User: A histidine sits amid the helices that form this site on an MmcQ/YjbR family DNA-binding protein from Bacillota. How does my 64-residue minibinder meet it?

Target: MNKKELAAHCLTQTGAREDYPFGPDPLVMKVASKMFALISDEGGFDNIALKCEPETAYLLRQQYAAVKPGYHLNKQHWNTVVMDGTVPDEEIRAMIDHSYALVARKLTRAEKQSLGL

Starting binder: QTPDQIRIRQLRHFVGRAQEVLARRQAKAAAGLASPKEKRNNRKFERKLRRLQRLLRRLVRENQ

Co-folded model of the target and the binder:
Amino acid sequence: MNKKELAAHCLTQTGAREDYPFGPDPLVMKVASKMFALISDEGGFDNIALKCEPETAYLLRQQYAAVKPGYHLNKQHWNTVVMDGTVPDEEIRAMIDHSYALVARKLTRAEKQSLGL
Amino acid sequence: QTPDQIRIRQLRHFVGRAQEVLARRQAKAAAGLASPKEKRNNRKFERKLRRLQRLLRRLVRENQ
Repeated sequence: MNKKELAAHCLTQTGAREDYPFGPDPLVMKVASKMFALISDEGGFDNIALKCEPETAYLLRQQYAAVKPGYHLNKQHWNTVVMDGTVPDEEIRAMIDHSYALVARKLTRAEKQSLGL
Repeated sequence: QTPDQIRIRQLRHFVGRAQEVLARRQAKAAAGLASPKEKRNNRKFERKLRRLQRLLRRLVRENQ
């Protein structure tokens, strides 16, 4: 998947929106005020930072060399996935959906109601 | 699907994949092909997987 395809999948999630809080890179995917994905195209490969439970984050890093600790983020709760072609697209979609779910479940009752969650 | 339902679905998927990885690592060790370091790493991997499986079981019960 490339940056455009990553963003398109993120936007399939209810209440997901794009933002550029830090300028043109990274693209930040949010639900309400909360980030669930950071998409960058620096360094010759597209990459996506995604939220994950610590155990899941560790297990995914053991399975895929392209899954690394989150850069400038809490390394226990964030992974960076490099789009080097070695991680299957269905696995990347699963990681996006998981990150969204982790963030969305912690929204306030009012935020969830406003978004139809 | 709700966020909790999405979370449960994705955790089932990650657990299944991790079980496959562990099975391959354990088969290598049973064949005598794993170093002491690899065996220690397998035990850590298994502990993390067991914790994730317990989380998944709890989430399933809470969402029934």

Advisor: That is target H98, touched by Q10, L11 and F14 of the binder's first helix. The second helix lies along target E53, E55, T56, Y58 and L59. All structures and outcomes here are computed predictions, unverified by experiment. Each variant is compared with the parent, the best design so far.

User: If D4W were built, would it bind better than the parent?

Advisor: Probably not; they are predicted to be even. Tryptophan gives up the first helix's salt bridge to target R105 and finds no steady partner. Binder Q10 gains hydrogen bonds to target D97 and H98, which may compensate. The parent stays.

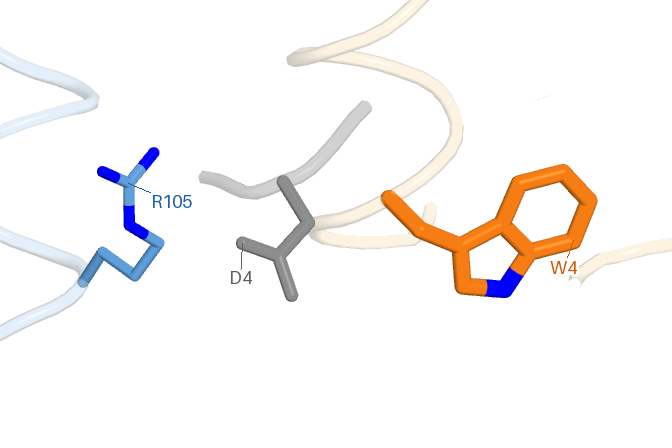
D4W near target R105, with the old side chain gray, the new one orange and the target's residues blue. Here and below, any dashes link polar atoms that lie close in one sampled model; only those that persist from model to model count as bonds in the text.

User: What is the expected outcome of F45R?

Advisor: Binding is likely to be greatly impaired. On the second helix, arginine still lies against target L59 and Q62 and adds a hydrogen bond to Q62, but binder R25 and L49 lose their contacts there. The target leucine probably suits a nonpolar ring better than a charge.

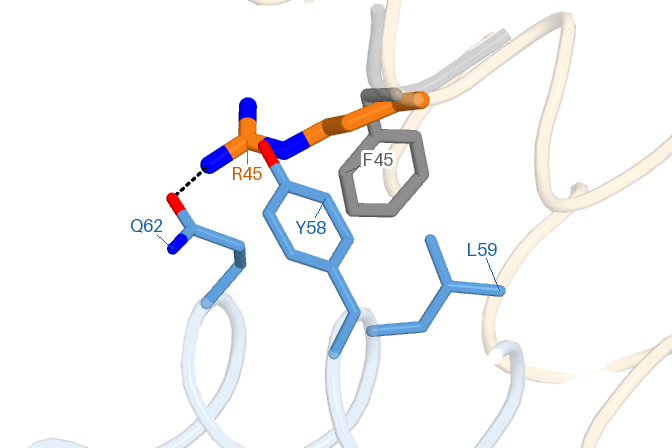
F45R beside target Y58, L59 and Q62.

User: Is D4N with K44R and L52H better, worse or a tie?

Advisor: Far worse, by prediction. In the parent these positions meet target R105, Y58 and T56, respectively. The variant cannot be placed reliably on the target, so the contacts single out no culprit.

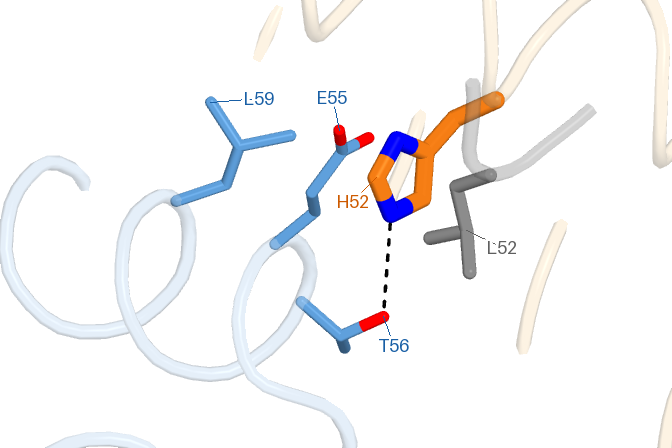
L52H near target E55, T56 and L59.

User: Would F14V beat the parent?

Advisor: Probably not; it is expected to fall short. Binder F14 nestles among target T56, L60, A94, M95 and H98. Valine keeps T56 and L60 and picks up L59 and Q63, but loses the rest, suggesting it is too small to span this pocket.

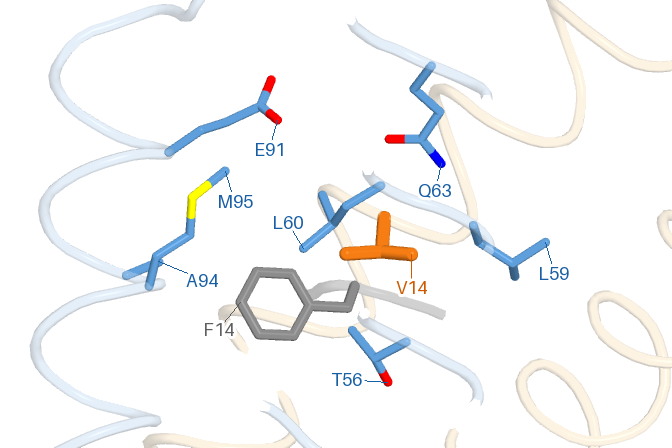
F14V among target T56, L59, L60, A94 and M95.

User: How should Q10Y with L52F and L55A fare?

Advisor: Predicted binding is much weaker. Binder Q10 originally rests on target A94, D97 and H98, while binder L52 and L55 cover target T56 and E53. No dependable bound arrangement emerges afterward, leaving the cause open.

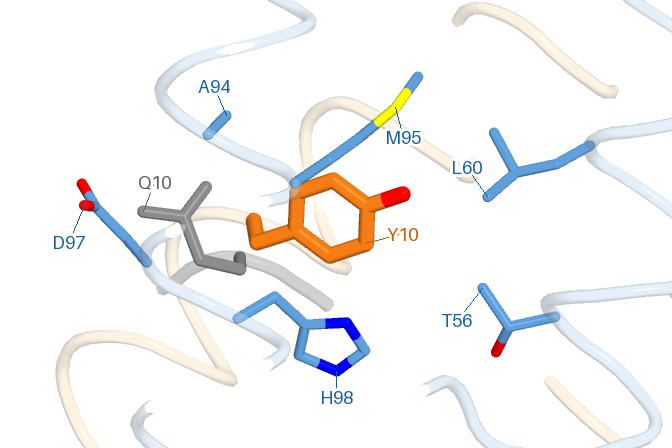
Q10Y near target A94, D97 and H98.

User: How would you tag R7H with F14T and R17V?

Advisor: Worse, as modelled. Along the first helix, histidine trades a salt bridge with target E53 for hydrogen bonds to E53 and R105, threonine only grazes the pocket, and position 17 stays peripheral. The vacated pocket is a plausible cause, given F14V, but is not isolated here.

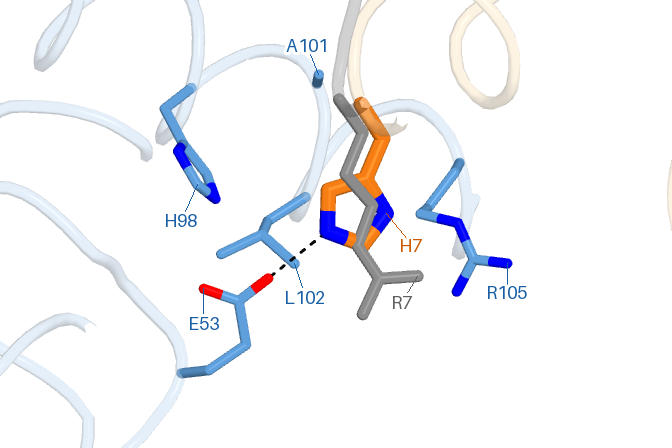
R7H near target E53, L102 and R105.

User: Would N41F outdo the parent?

Advisor: Probably not; weaker binding is predicted. Both side chains merely brush target Y58 from the second helix. Binder R25 loses its hydrogen bond to target Q62 while binder R17 gains one to target Y64, so the contacts offer no clear explanation.

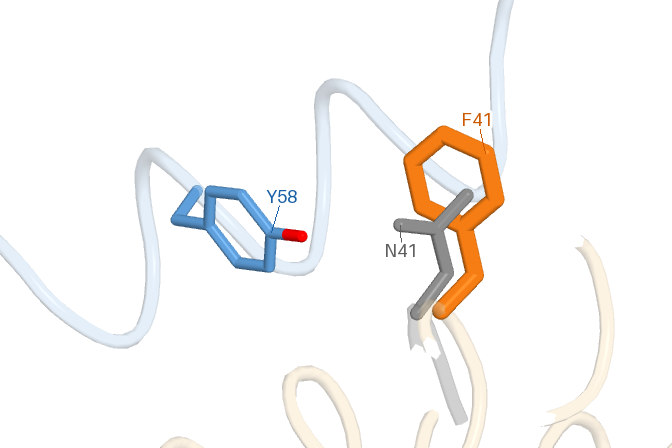
N41F beside target Y58.

User: What is expected of A18H?

Advisor: Binding is likely impaired. This first-helix alanine hardly reaches target L59, whereas histidine presses on L59 and L60. Binder P3, R25 and L49 each lose contact in places, suggesting that the added bulk unsettles the fit.

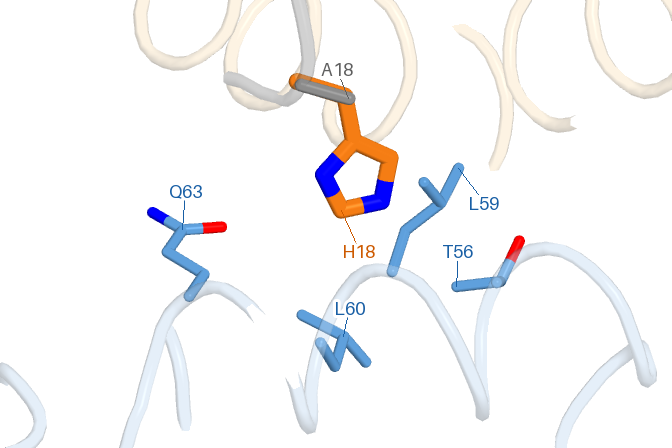
A18H near target L59, L60 and Q63.

User: Better, worse or tie for L59V, at the binder's own position 59?

Advisor: Better, by prediction, and it becomes the parent. Neither side chain at this second-helix position steadily touches the target. Target L59 now meets binder L52 as binder L49 eases away, so the benefit may be indirect; the contacts don't settle it.

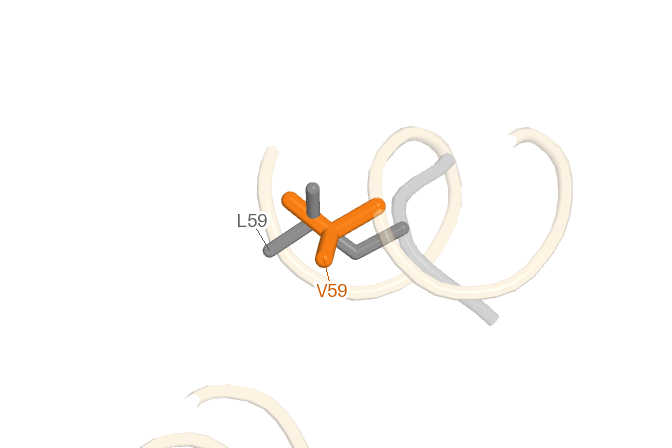
Binder L59V, with no target residue close enough to draw.

User: Would adding V21A beat this new parent?

Advisor: Most likely yes, the predictions say, and it is carried forward with L59V. Alanine keeps valine's contact from the first helix to target Q63, and binder F45 now reaches Q63 too. The smaller side chain may let the surfaces settle closer.

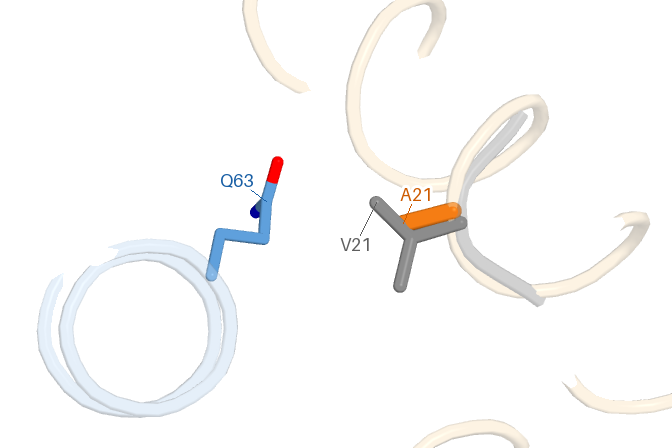
V21A beside target Q63.

User: What is the outlook for F14N with A18S and L49W?

Advisor: Binding is expected to weaken. Asparagine only skims the pocket that phenylalanine fills, serine hydrogen-bonds to target Q63, and tryptophan, like the leucine it replaces, scarcely meets target L59. Lost pocket packing may outweigh the new bond, though the effects are entangled.

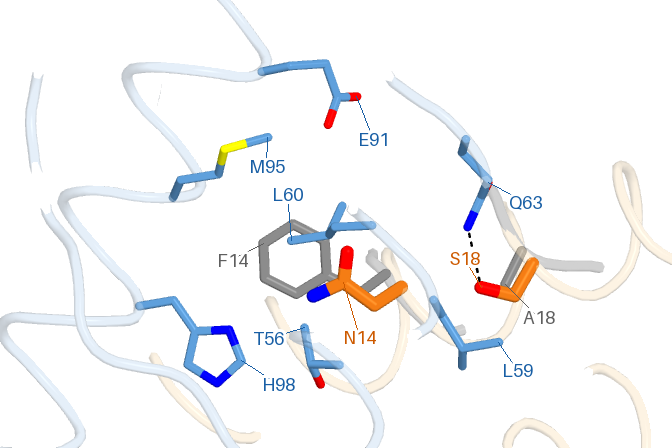
F14N and A18S near target T56, L60, Q63 and H98.

User: Which tag fits F14W?

Advisor: Far worse, as computed. Tryptophan touches the same pocket residues and adds a hydrogen bond to target E91, yet binder I6, Q10 and A21 lose contact with target Y100, D97 and Q63. The larger ring may wedge the first helix out of position.

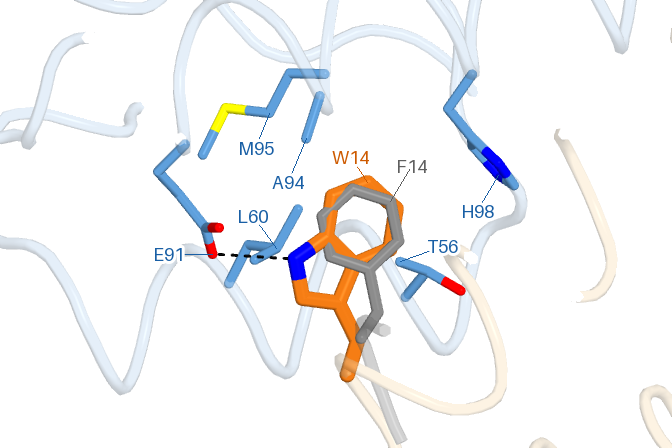
F14W among target T56, L60, E91, M95 and H98.

User: Would D4S with R51V and L52R bind better?

Advisor: Probably not; it is predicted to trail the parent. Serine drops the salt bridge to target R105, and valine mostly withdraws from target E55. Arginine pairs with target E53 and hydrogen-bonds to T56, but leaves target L59. The polar gains apparently don't repay the combined losses.

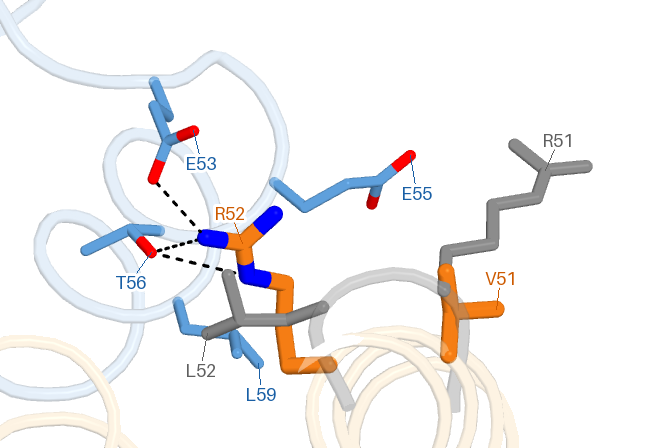
L52R and R51V near target E53, E55, T56 and L59.

User: How is R7D expected to compare?

Advisor: Binding is likely to be severely impaired. Binder R7 forms a salt bridge with target E53 and stretches over L102 and R105. Aspartate holds none of these, and binder D4 loses its own salt bridge. A short acid probably lacks the reach and may be repelled by E53.

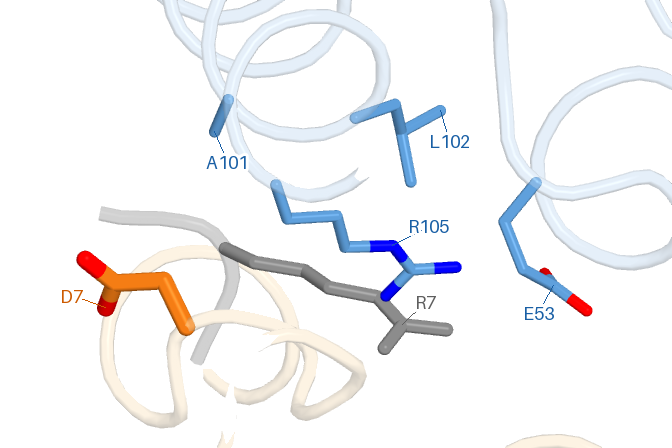
R7D near target E53, L102 and R105.

User: Is Q10A with Q26L and K44E better, worse or a tie?

Advisor: A predicted tie, so the parent stays. Alanine keeps target H98 but lets go of A94 and D97, position 26 has no steady partner either way, and glutamate rests on target Y58 as lysine does. These positions seem tolerant, unless their effects cancel.

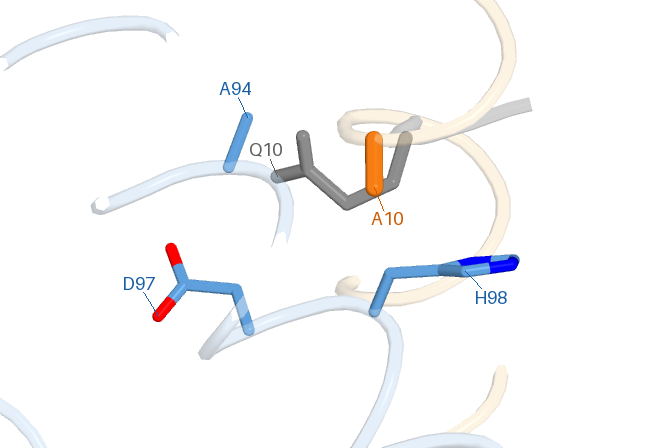
Q10A near target A94, D97 and H98.

User: Would D4E with H13P and K44E beat the parent?

Advisor: Probably not; it is expected to fall far short. In the parent these positions meet target R105, E91 and Y58, but the variant's placement is too uncertain to read. Proline may disrupt the first helix, although no variant tests it alone.

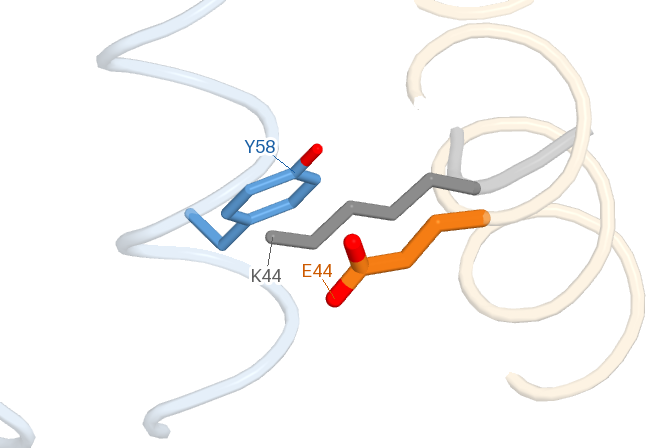
K44E beside target Y58.

User: What outcome is expected for A18Q?

Advisor: Weaker binding is predicted. Where alanine is only lightly in touch, glutamine leans on target L59 and hydrogen-bonds to Q63. However, binder F14 slips off target A94 and M95, and binder H13 loses its bond to target E91. The longer side chain may displace its neighbours.

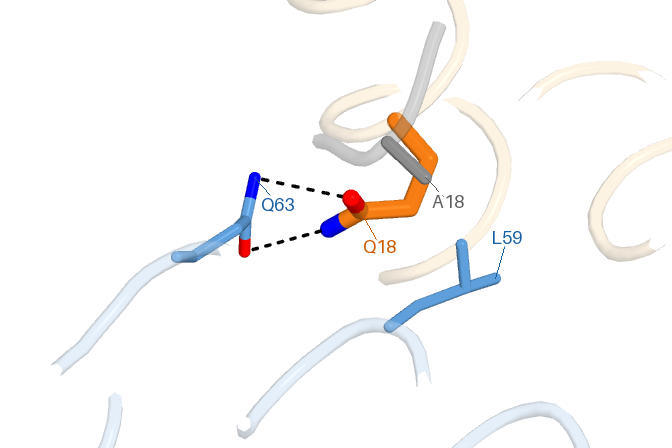
A18Q beside target L59 and Q63.

User: And R7D together with A18S and K48V: better, worse or tie?

Advisor: Worse, in the prediction. Here aspartate bonds to target H98 and R105, and serine to target Q63. On the second helix, valine adds target E55 to lysine's contacts with Y58 and L59. Position 7 again misses target E53 and L102, which may outweigh those gains.

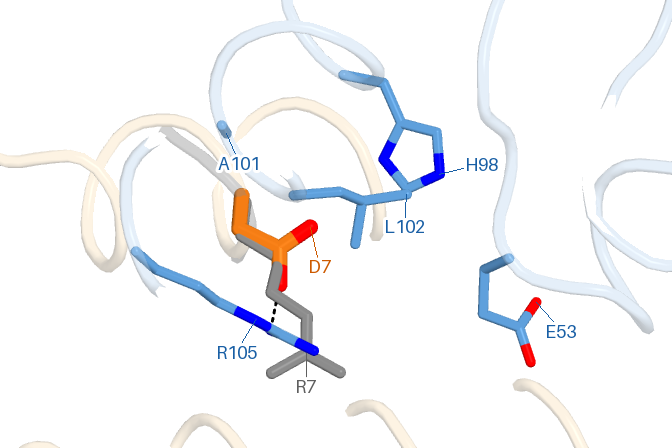
R7D near target E53, H98, L102 and R105.

User: Would R7Y with K48I and Q53E bind better than the parent?

Advisor: Most likely yes, as modelled, and all three are kept. Tyrosine hydrogen-bonds to target E53 and covers H98, L102 and R105, without arginine's positive charge beside R105. Isoleucine retains target Y58 and L59 and adds E55, which also gains a salt bridge from binder R51. The binder's own position 53 has no steady target contact before or after. No single replacement can take the credit.

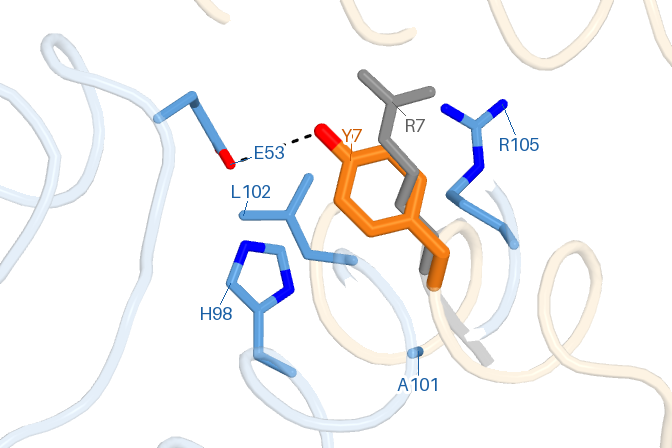
R7Y near target E53, H98, L102 and R105.

User: Which design is best overall, and what does this target want?

Advisor: The best carries R7Y, V21A, K48I, Q53E and L59V. It is predicted to bind far better than the start, with a confidently modelled interface.

Final binder: QTPDQIYIRQLRHFVGRAQEALARRQAKAAAGLASPKEKRNNRKFERILRRLERLLRRVVRENQ

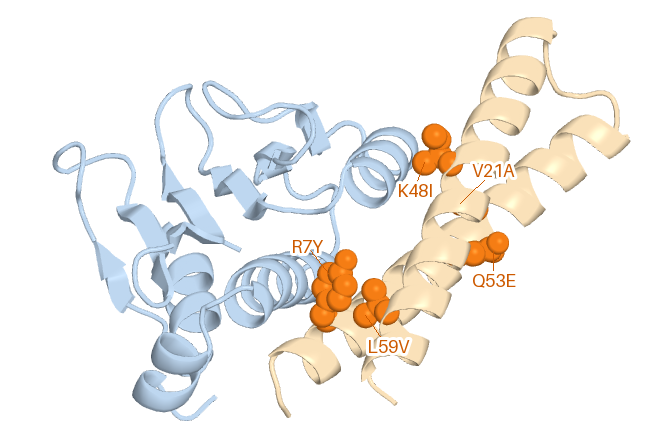
The final complex, with the target pale blue, the binder pale orange and side chains that differ from the start as orange spheres.

On the binder's first helix, the predictions favor phenylalanine at 14, filling the pocket of target T56, L60, A94, M95 and H98. They favor a side chain at 7 that reaches target E53 and L102, such as tyrosine, and alanine at 18 and 21. On the second helix, they favor nonpolar F45, I48 and L52 around target L59, though only position 45 is tested alone. Salt bridges from binder D4 and R51 to target R105 and E55 line the edges, and the former appears dispensable.

The predictions argue against smaller residues or tryptophan at 14, aspartate at 7, bulk at 18, phenylalanine at 41, arginine at 45 and, less certainly, proline within the first helix. An added hydrogen bond seldom appears to repay disturbed packing.